# Nanobody substitutions at the interface with a histidine kinase N-terminal domain-containing protein

The target is a histidine kinase N-terminal domain-containing protein from Eubacteriales.

Target sequence: MTNTIKKISTAQTYLNNNEIEKIIEVSKSLDLMASFYEADVFIDVLSKFDDEAIVVAHGRPKEKSMYCENVIGKKALIENEPGVIKCLKTGERVRDIKALTQEYKLVKQNIQPITLDDKVLAVLIVEKDISSEVKNAFNASEDEENKN

Starting nanobody, numbered sequentially along the chain: QVQLQESGGGLVQAGGSLRLSCAASGGTSSIIGMGWFRQAPGKEREFVAASIIVIDVTYYADSVRGRFTISRDNAKNTVYLEMNSLKPEDTAVYYCAARRTIDTFKMEPESFDFWGQGTQVTVSS

The two are predicted to dock like this:
Amino acid sequence: MTNTIKKISTAQTYLNNNEIEKIIEVSKSLDLMASFYEADVFIDVLSKFDDEAIVVAHGRPKEKSMYCENVIGKKALIENEPGVIKCLKTGERVRDIKALTQEYKLVKQNIQPITLDDKVLAVLIVEKDISSEVKNAFNASEDEENKN
Amino acid sequence: QVQLQESGGGLVQAGGSLRLSCAASGGTSSIIGMGWFRQAPGKEREFVAASIIVIDVTYYADSVRGRFTISRDNAKNTVYLEMNSLKPEDTAVYYCAARRTIDTFKMEPESFDFWGQGTQVTVSS
């Protein structure tokens, strides 16, 4: 995790060494956070290209992750995950924003900045899979329609 | 039966804008999402943009991001595609599509159950 964060951040961002070390320090707690929230937790950084974020770290919940494959190094695009970019650019927390990810995961995201001296370096993202809740709500609505 | 009617296609110069509309009628309460695909001559039908109505989420293909915007008028069961900064490569027949299928959120033609007749968009150089 540490080597991958350094590699991506050095190659694809304007982050300096002190900023990268701050991100690495936060990343040491990702698995604990994922277990506490019972959810996948990510750290994303803003790339050199505007309106694009890159996944640099992933904390997996102990029992079940939405993600079977490695997503580190994959990109988040503003049009499809606007909360991630909004938080990276403004430093404002974003809560309960729904998104369809490039992995076609329907998620609810809570997003907050990782900062150093009031500069946003990265964002911490807690993702909850809401696919089953949406399917259950839709199926219940269909059942009521069919009874009537 | 769900029926979809597109409008707003036409001829436009490169760099120009168009707004497509798709009105849905018949049995629309079962629709979970609506969107747009396009097909250029000799090419396969490709995804453009979709709105997942039941959760108010939008999704865009990489080729149109930053240039196209999908929006929706729930009162009229209508979706819109605002197309800006148009390129000759955007020339295609644009199809409105609607989905009832909730088993997957993949943006493939096979995931959409109802289709409009299509509207031609031609972008001249």

All structures and binding outcomes described here are computed rather than measured.

## The strand surface around target L106

The first candidate, I55->D/F105->T, is predicted to bind worse than the starting nanobody. In the parent sequence, CDR2 residue I55 rests against target K98, L106 and V134, while CDR3 residue F105 covers target L100 and L106. The candidate has no reliable pose. Both substitutions bring polar groups to a largely nonpolar surface, so either could be responsible.

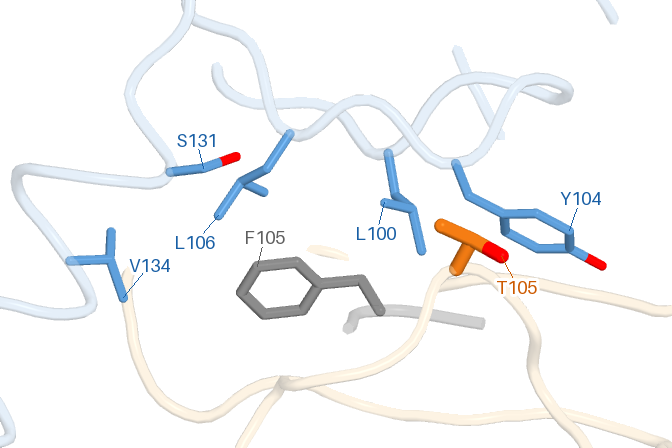
F105->T overlaid on the parent pose near target L100, Y104 and L106, with the old side chain gray, the new one orange and target residues blue. These views use one predicted model apiece and draw its polar contacts as dashes; the text follows the consensus of the predictions, so the two can differ.

F105->I alone is also predicted to bind worse, and yields no dependable model. Isoleucine is hydrophobic, but its branch next to the backbone may keep it from lying across target L100 and L106 as the ring does.

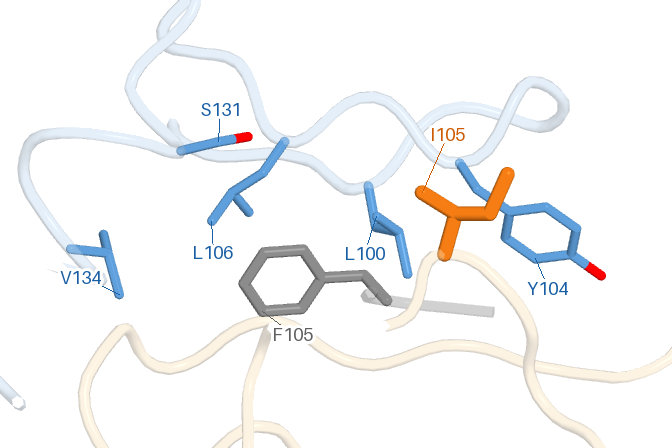
F105->I overlaid on the parent pose near target L100, Y104 and L106.

Predicted binding is worse for I55->L/I102->L. The parent's CDR3 residue I102 meets target V134, K135 and F138 on a helix, and I55 also reaches V134. Both substitutions preserve size and hydrophobicity, yet the pose becomes uncertain, suggesting that shape matters at one or both sites.

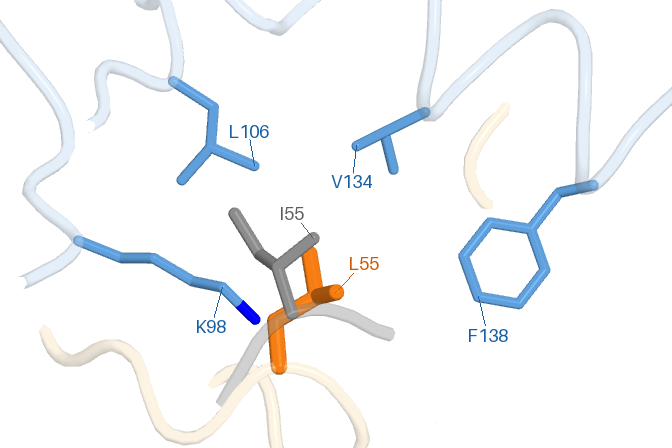
I55->L near target K98, L106, V134 and F138.

I55->K is predicted to bind worse, with no settled pose. Lysine would put a positive charge beside target K98 and the nonpolar L106 and V134, a plausible mismatch.

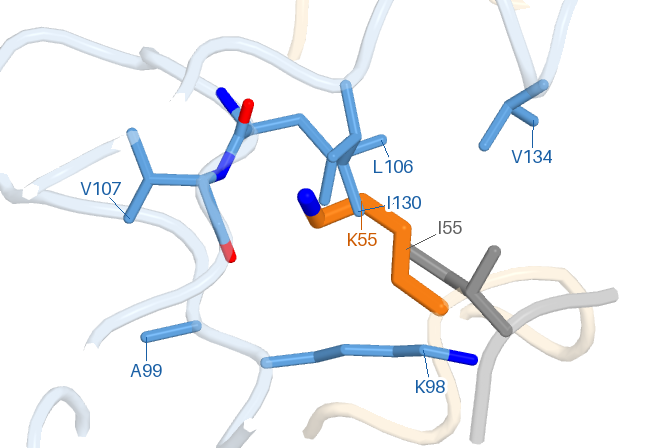
I55->K overlaid on the parent pose near target K98, L106 and V134.

I31->F/I55->V is predicted to bind better and becomes the parent sequence. In CDR1, I31 has no persistent contact, and F31 only grazes target F138. The shorter V55 keeps target K98 and L106 but gives up V134, which binder V54 now touches. Binder V57 gains target N80, and binder T58 forms a backbone-to-backbone hydrogen bond with target E79. CDR2 may be seated more favorably, although neither substitution can be credited alone.

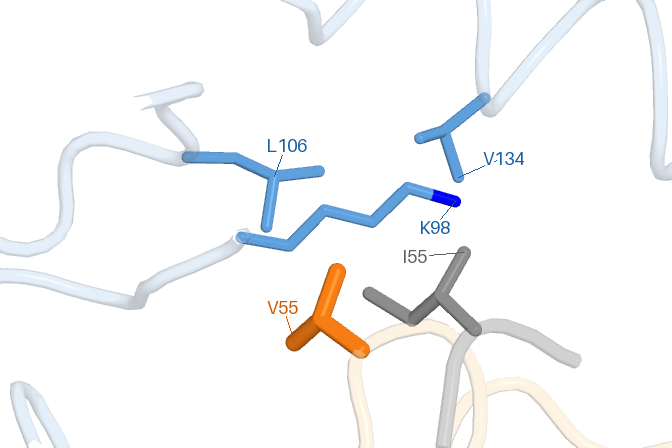
I55->V near target K98, L106 and V134.

## The target helix and the surface around Y104

I102->V leaves predicted binding about the same and is not retained. In this parent, I102 contacts target K135, and valine does likewise, so the extra carbon appears to add little here.

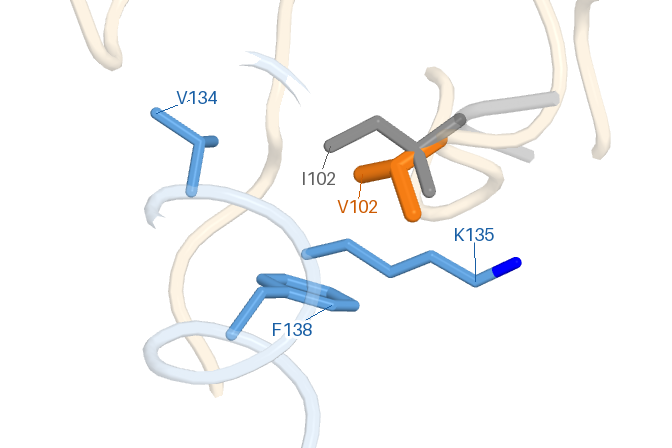
I102->V near target V134, K135 and F138.

K106->W is predicted to bind far worse. The nanobody's CDR3 residue K106 lies against target Y104, whereas the candidate cannot be placed with confidence. A rigid indole may not fit where a slender, flexible chain does.

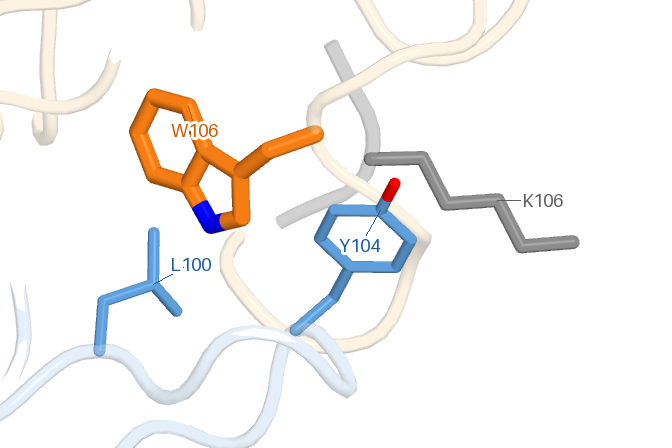
K106->W near target L100 and Y104.

Y59->K/K106->S also gives far worse predicted binding and no trustworthy pose. In CDR2, Y59 contacts target N80, L100, Q102 and Y104 and makes hydrogen bonds to Q102, including its backbone. Lysine introduces a charge there, while serine is probably too short to replace binder K106 against target Y104. The two effects cannot be separated.

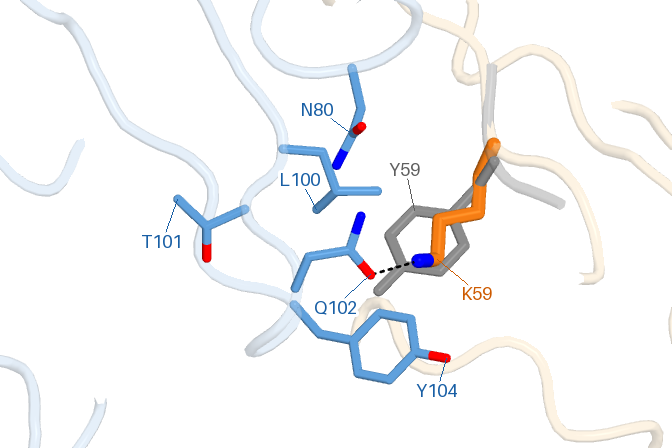
Y59->K near target N80, L100, Q102 and Y104.

With F105->L, predicted binding is essentially unchanged, and the parent sequence stays. Leucine preserves the contacts with target L100 and L106, so an aromatic ring seems unnecessary. Its branch lies farther from the backbone than isoleucine's, which may explain their different outcomes, although the parents also differ.

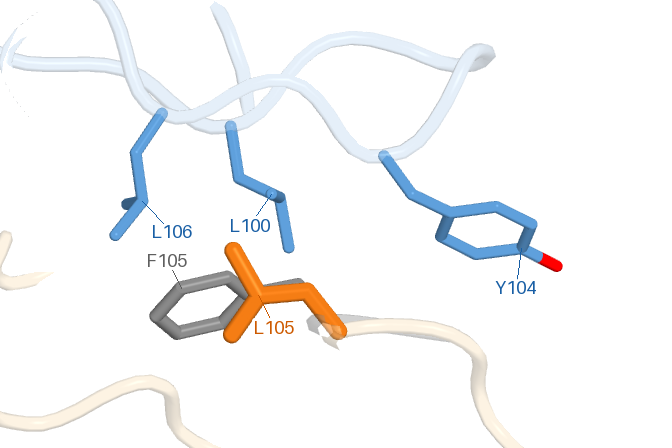
F105->L near target L100, Y104 and L106.

R100->F is predicted to bind far worse. The parent's CDR3 residue R100 leans on target F138, and the candidate has no well-defined pose. Although phenylalanine could pair with that ring, it lacks the reach and positive charge that probably suit a site near target E142.

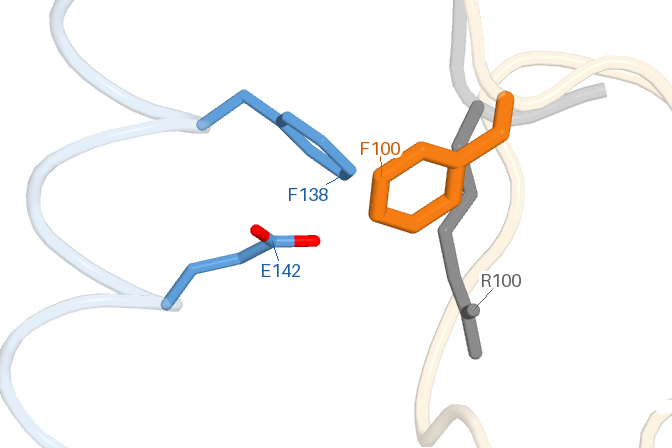
R100->F near target F138 and E142.

Y59->M is predicted to bind far better and is carried forward. Methionine keeps target L100, Q102 and Y104, while the N80 contact and the hydrogen bonds to Q102 are lost. Elsewhere, binder R100 gains a salt bridge with target E142. A flexible nonpolar chain may fit this site better than tyrosine, allowing the whole nanobody to settle differently.

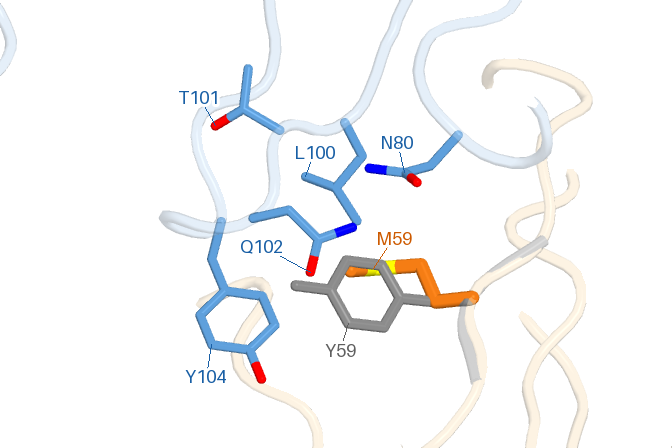
Y59->M near target N80, L100, Q102 and Y104.

## The CDR loops across strands and helix

For F31->V/V55->Y, predicted binding is far worse and the pose is unresolved. The parent's F31 only brushes target F138, whereas V55 sits against target K98 and L106. Crowding by tyrosine is a plausible cause, but an effect of position 31 cannot be excluded.

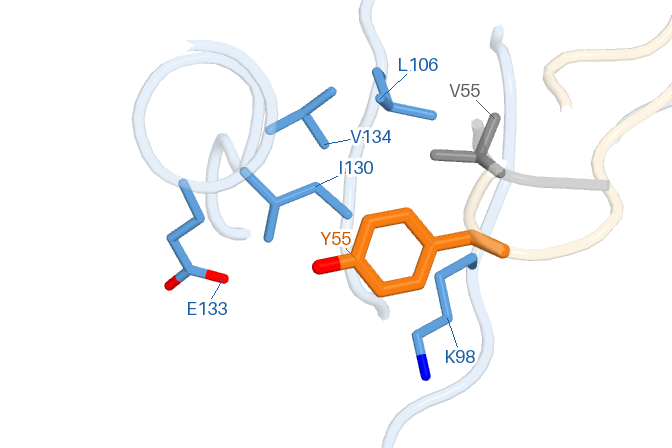
V55->Y near target K98, L106 and V134.

V55->I/F105->M is predicted to bind better and becomes the new parent sequence. The restored I55 adds target A99 and L100 to K98 and L106, and M105 adds target Y104 to L100 and L106. Binder I102 also reaches target L106, and framework residue R65 gains a salt bridge with target E52. Together, the substitutions appear to cover the hydrophobic strand surface more fully, though their separate contributions are unknown.

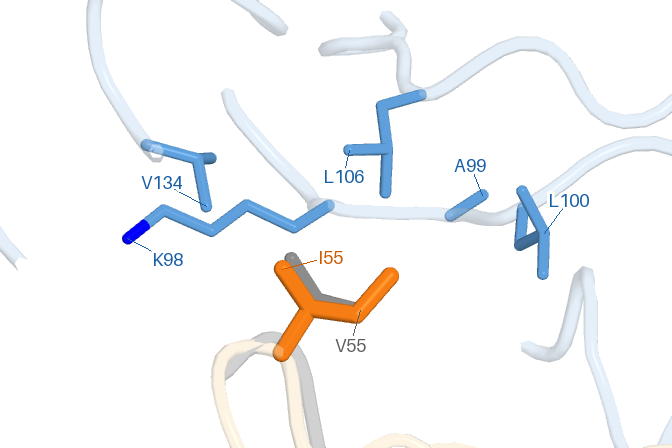
V55->I near target K98, A99, L100 and L106.

I52->D/D103->Y is predicted to bind far worse, with no credible pose. In the parent, CDR2 residue I52 touches target L100, and CDR3 residue D103 forms a salt bridge with target K135. The candidate puts a charge at the nonpolar contact and removes one from the ion pair, and either could be costly.

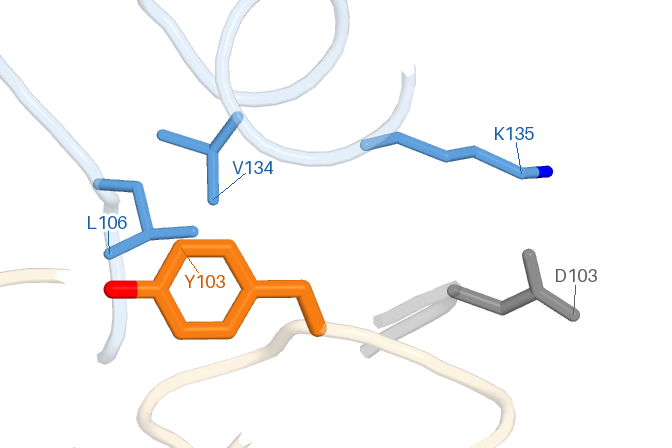
D103->Y overlaid on the parent pose near target L106, V134 and K135.

Far worse binding is predicted for F31->I/R100->T. Neither new residue holds a lasting contact. Position 31 loses its slight touch on target F138, and position 100 loses both F138 and the salt bridge with target E142. The hydrogen bond from binder S30 to target E145 also disappears. Losing arginine is the likelier cause, consistent with R100->F, but it is not isolated here.

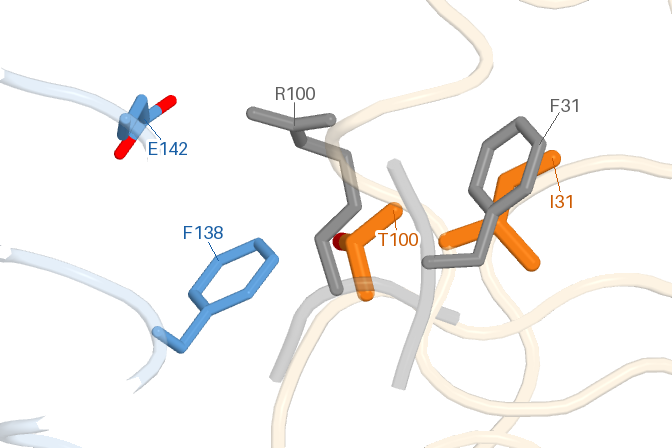
F31->I/R100->T near target F138 and E142.

M59->S is predicted to bind far worse. In this parent, M59 spans target N80, L100, Q102 and Y104, and serine keeps none of them consistently. The site seems to need a side chain long enough to fill it.

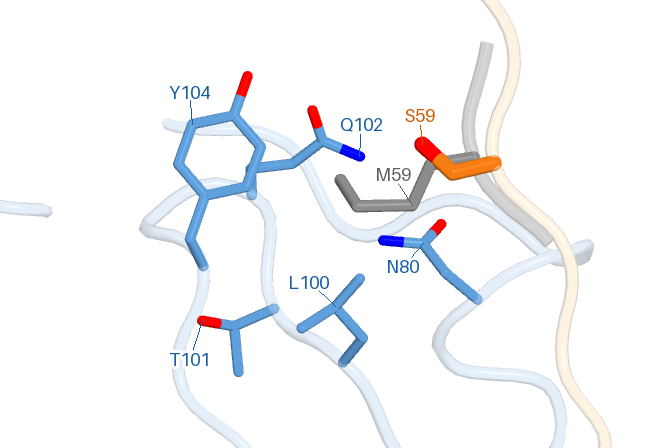
M59->S near target N80, L100, Q102 and Y104.

V57->W/T58->I gives far worse predicted binding and an uncertain pose. These CDR2 residues lie along a target loop, with V57 against N80 and T58 bonded backbone to backbone with E79. Isoleucine could in principle keep that bond, but added bulk, particularly from tryptophan, may push the backbones apart.

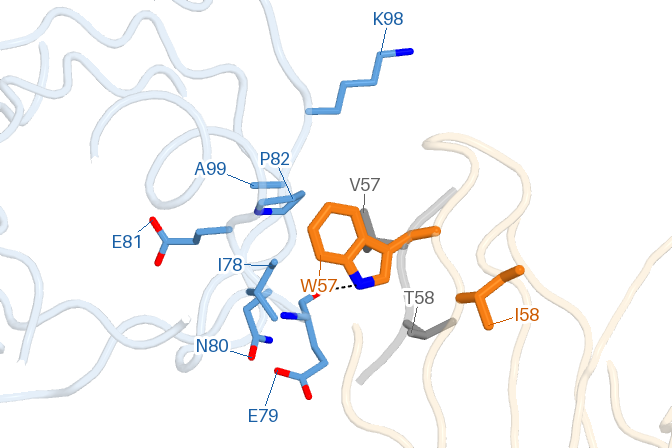
V57->W/T58->I near target E79, N80, K98 and A99.

I102->R is predicted to bind far worse and produces no convincing pose. The parent's I102 nestles against target L106, V134 and K135. Arginine would bring a large cation to nonpolar residues and a like charge, which may explain why it fares worse than valine did.

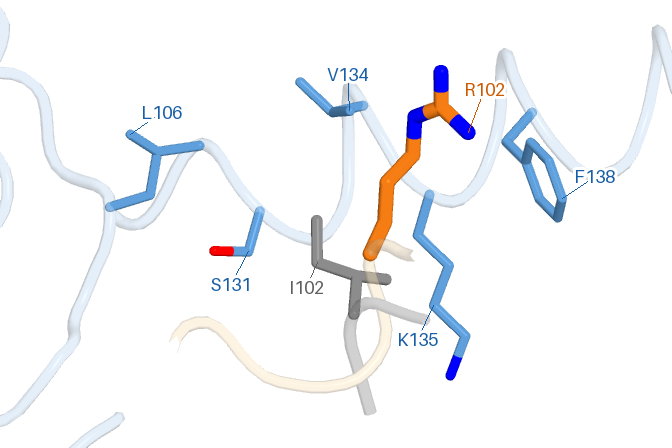
I102->R near target L106, V134, K135 and F138.

## The complex and the target's preferences

The best design overall is the V55->I/F105->M candidate. Relative to the start it carries I31->F/Y59->M/F105->M, with position 55 back at isoleucine. It is predicted to bind far better than the starting nanobody, and its interface is modelled with confidence.

Final nanobody: QVQLQESGGGLVQAGGSLRLSCAASGGTSSFIGMGWFRQAPGKEREFVAASIIVIDVTMYADSVRGRFTISRDNAKNTVYLEMNSLKPEDTAVYYCAARRTIDTMKMEPESFDFWGQGTQVTVSS

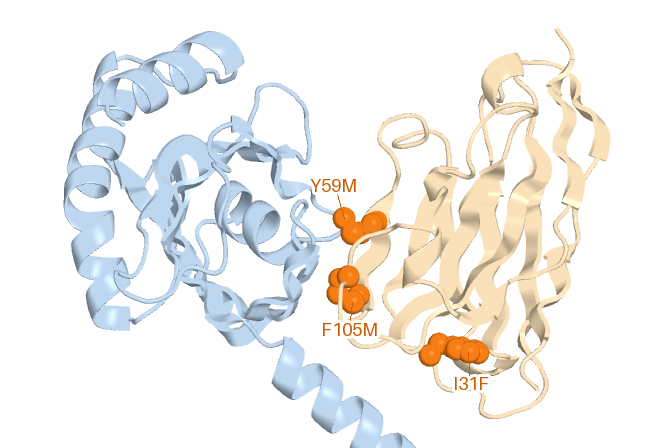
The whole final complex, with the target pale blue, the binder pale orange and side chains that differ from the start shown as orange spheres.

The predictions favor hydrophobic side chains of moderate size over target L100, Y104 and L106. Methionine at binder position 59 has the clearest support, outperforming both tyrosine and serine. Position 105 accepts phenylalanine, leucine or methionine, while positions 55 and 102 suit isoleucine or valine. Binder I52, K106 and M107 complete the cover of this surface.

Around it, the models favor complementary charges, with binder R100 paired to target E142, D103 to target K135, and R65 to target E52 and E79. Binder V57 and T58 keep CDR2 close to the target's E79 and N80, and binder S30 and I32 meet target F138. The contribution of binder F31 remains uncertain.

Single substitutions argue against positive charge at binder positions 55 and 102, isoleucine at 105, tryptophan at 106, serine at 59 and phenylalanine in place of R100. Paired substitutions suggest, less firmly, avoiding large aromatics at 55 and 57, acidic residues at 52 and 55, and loss of the charge at 103.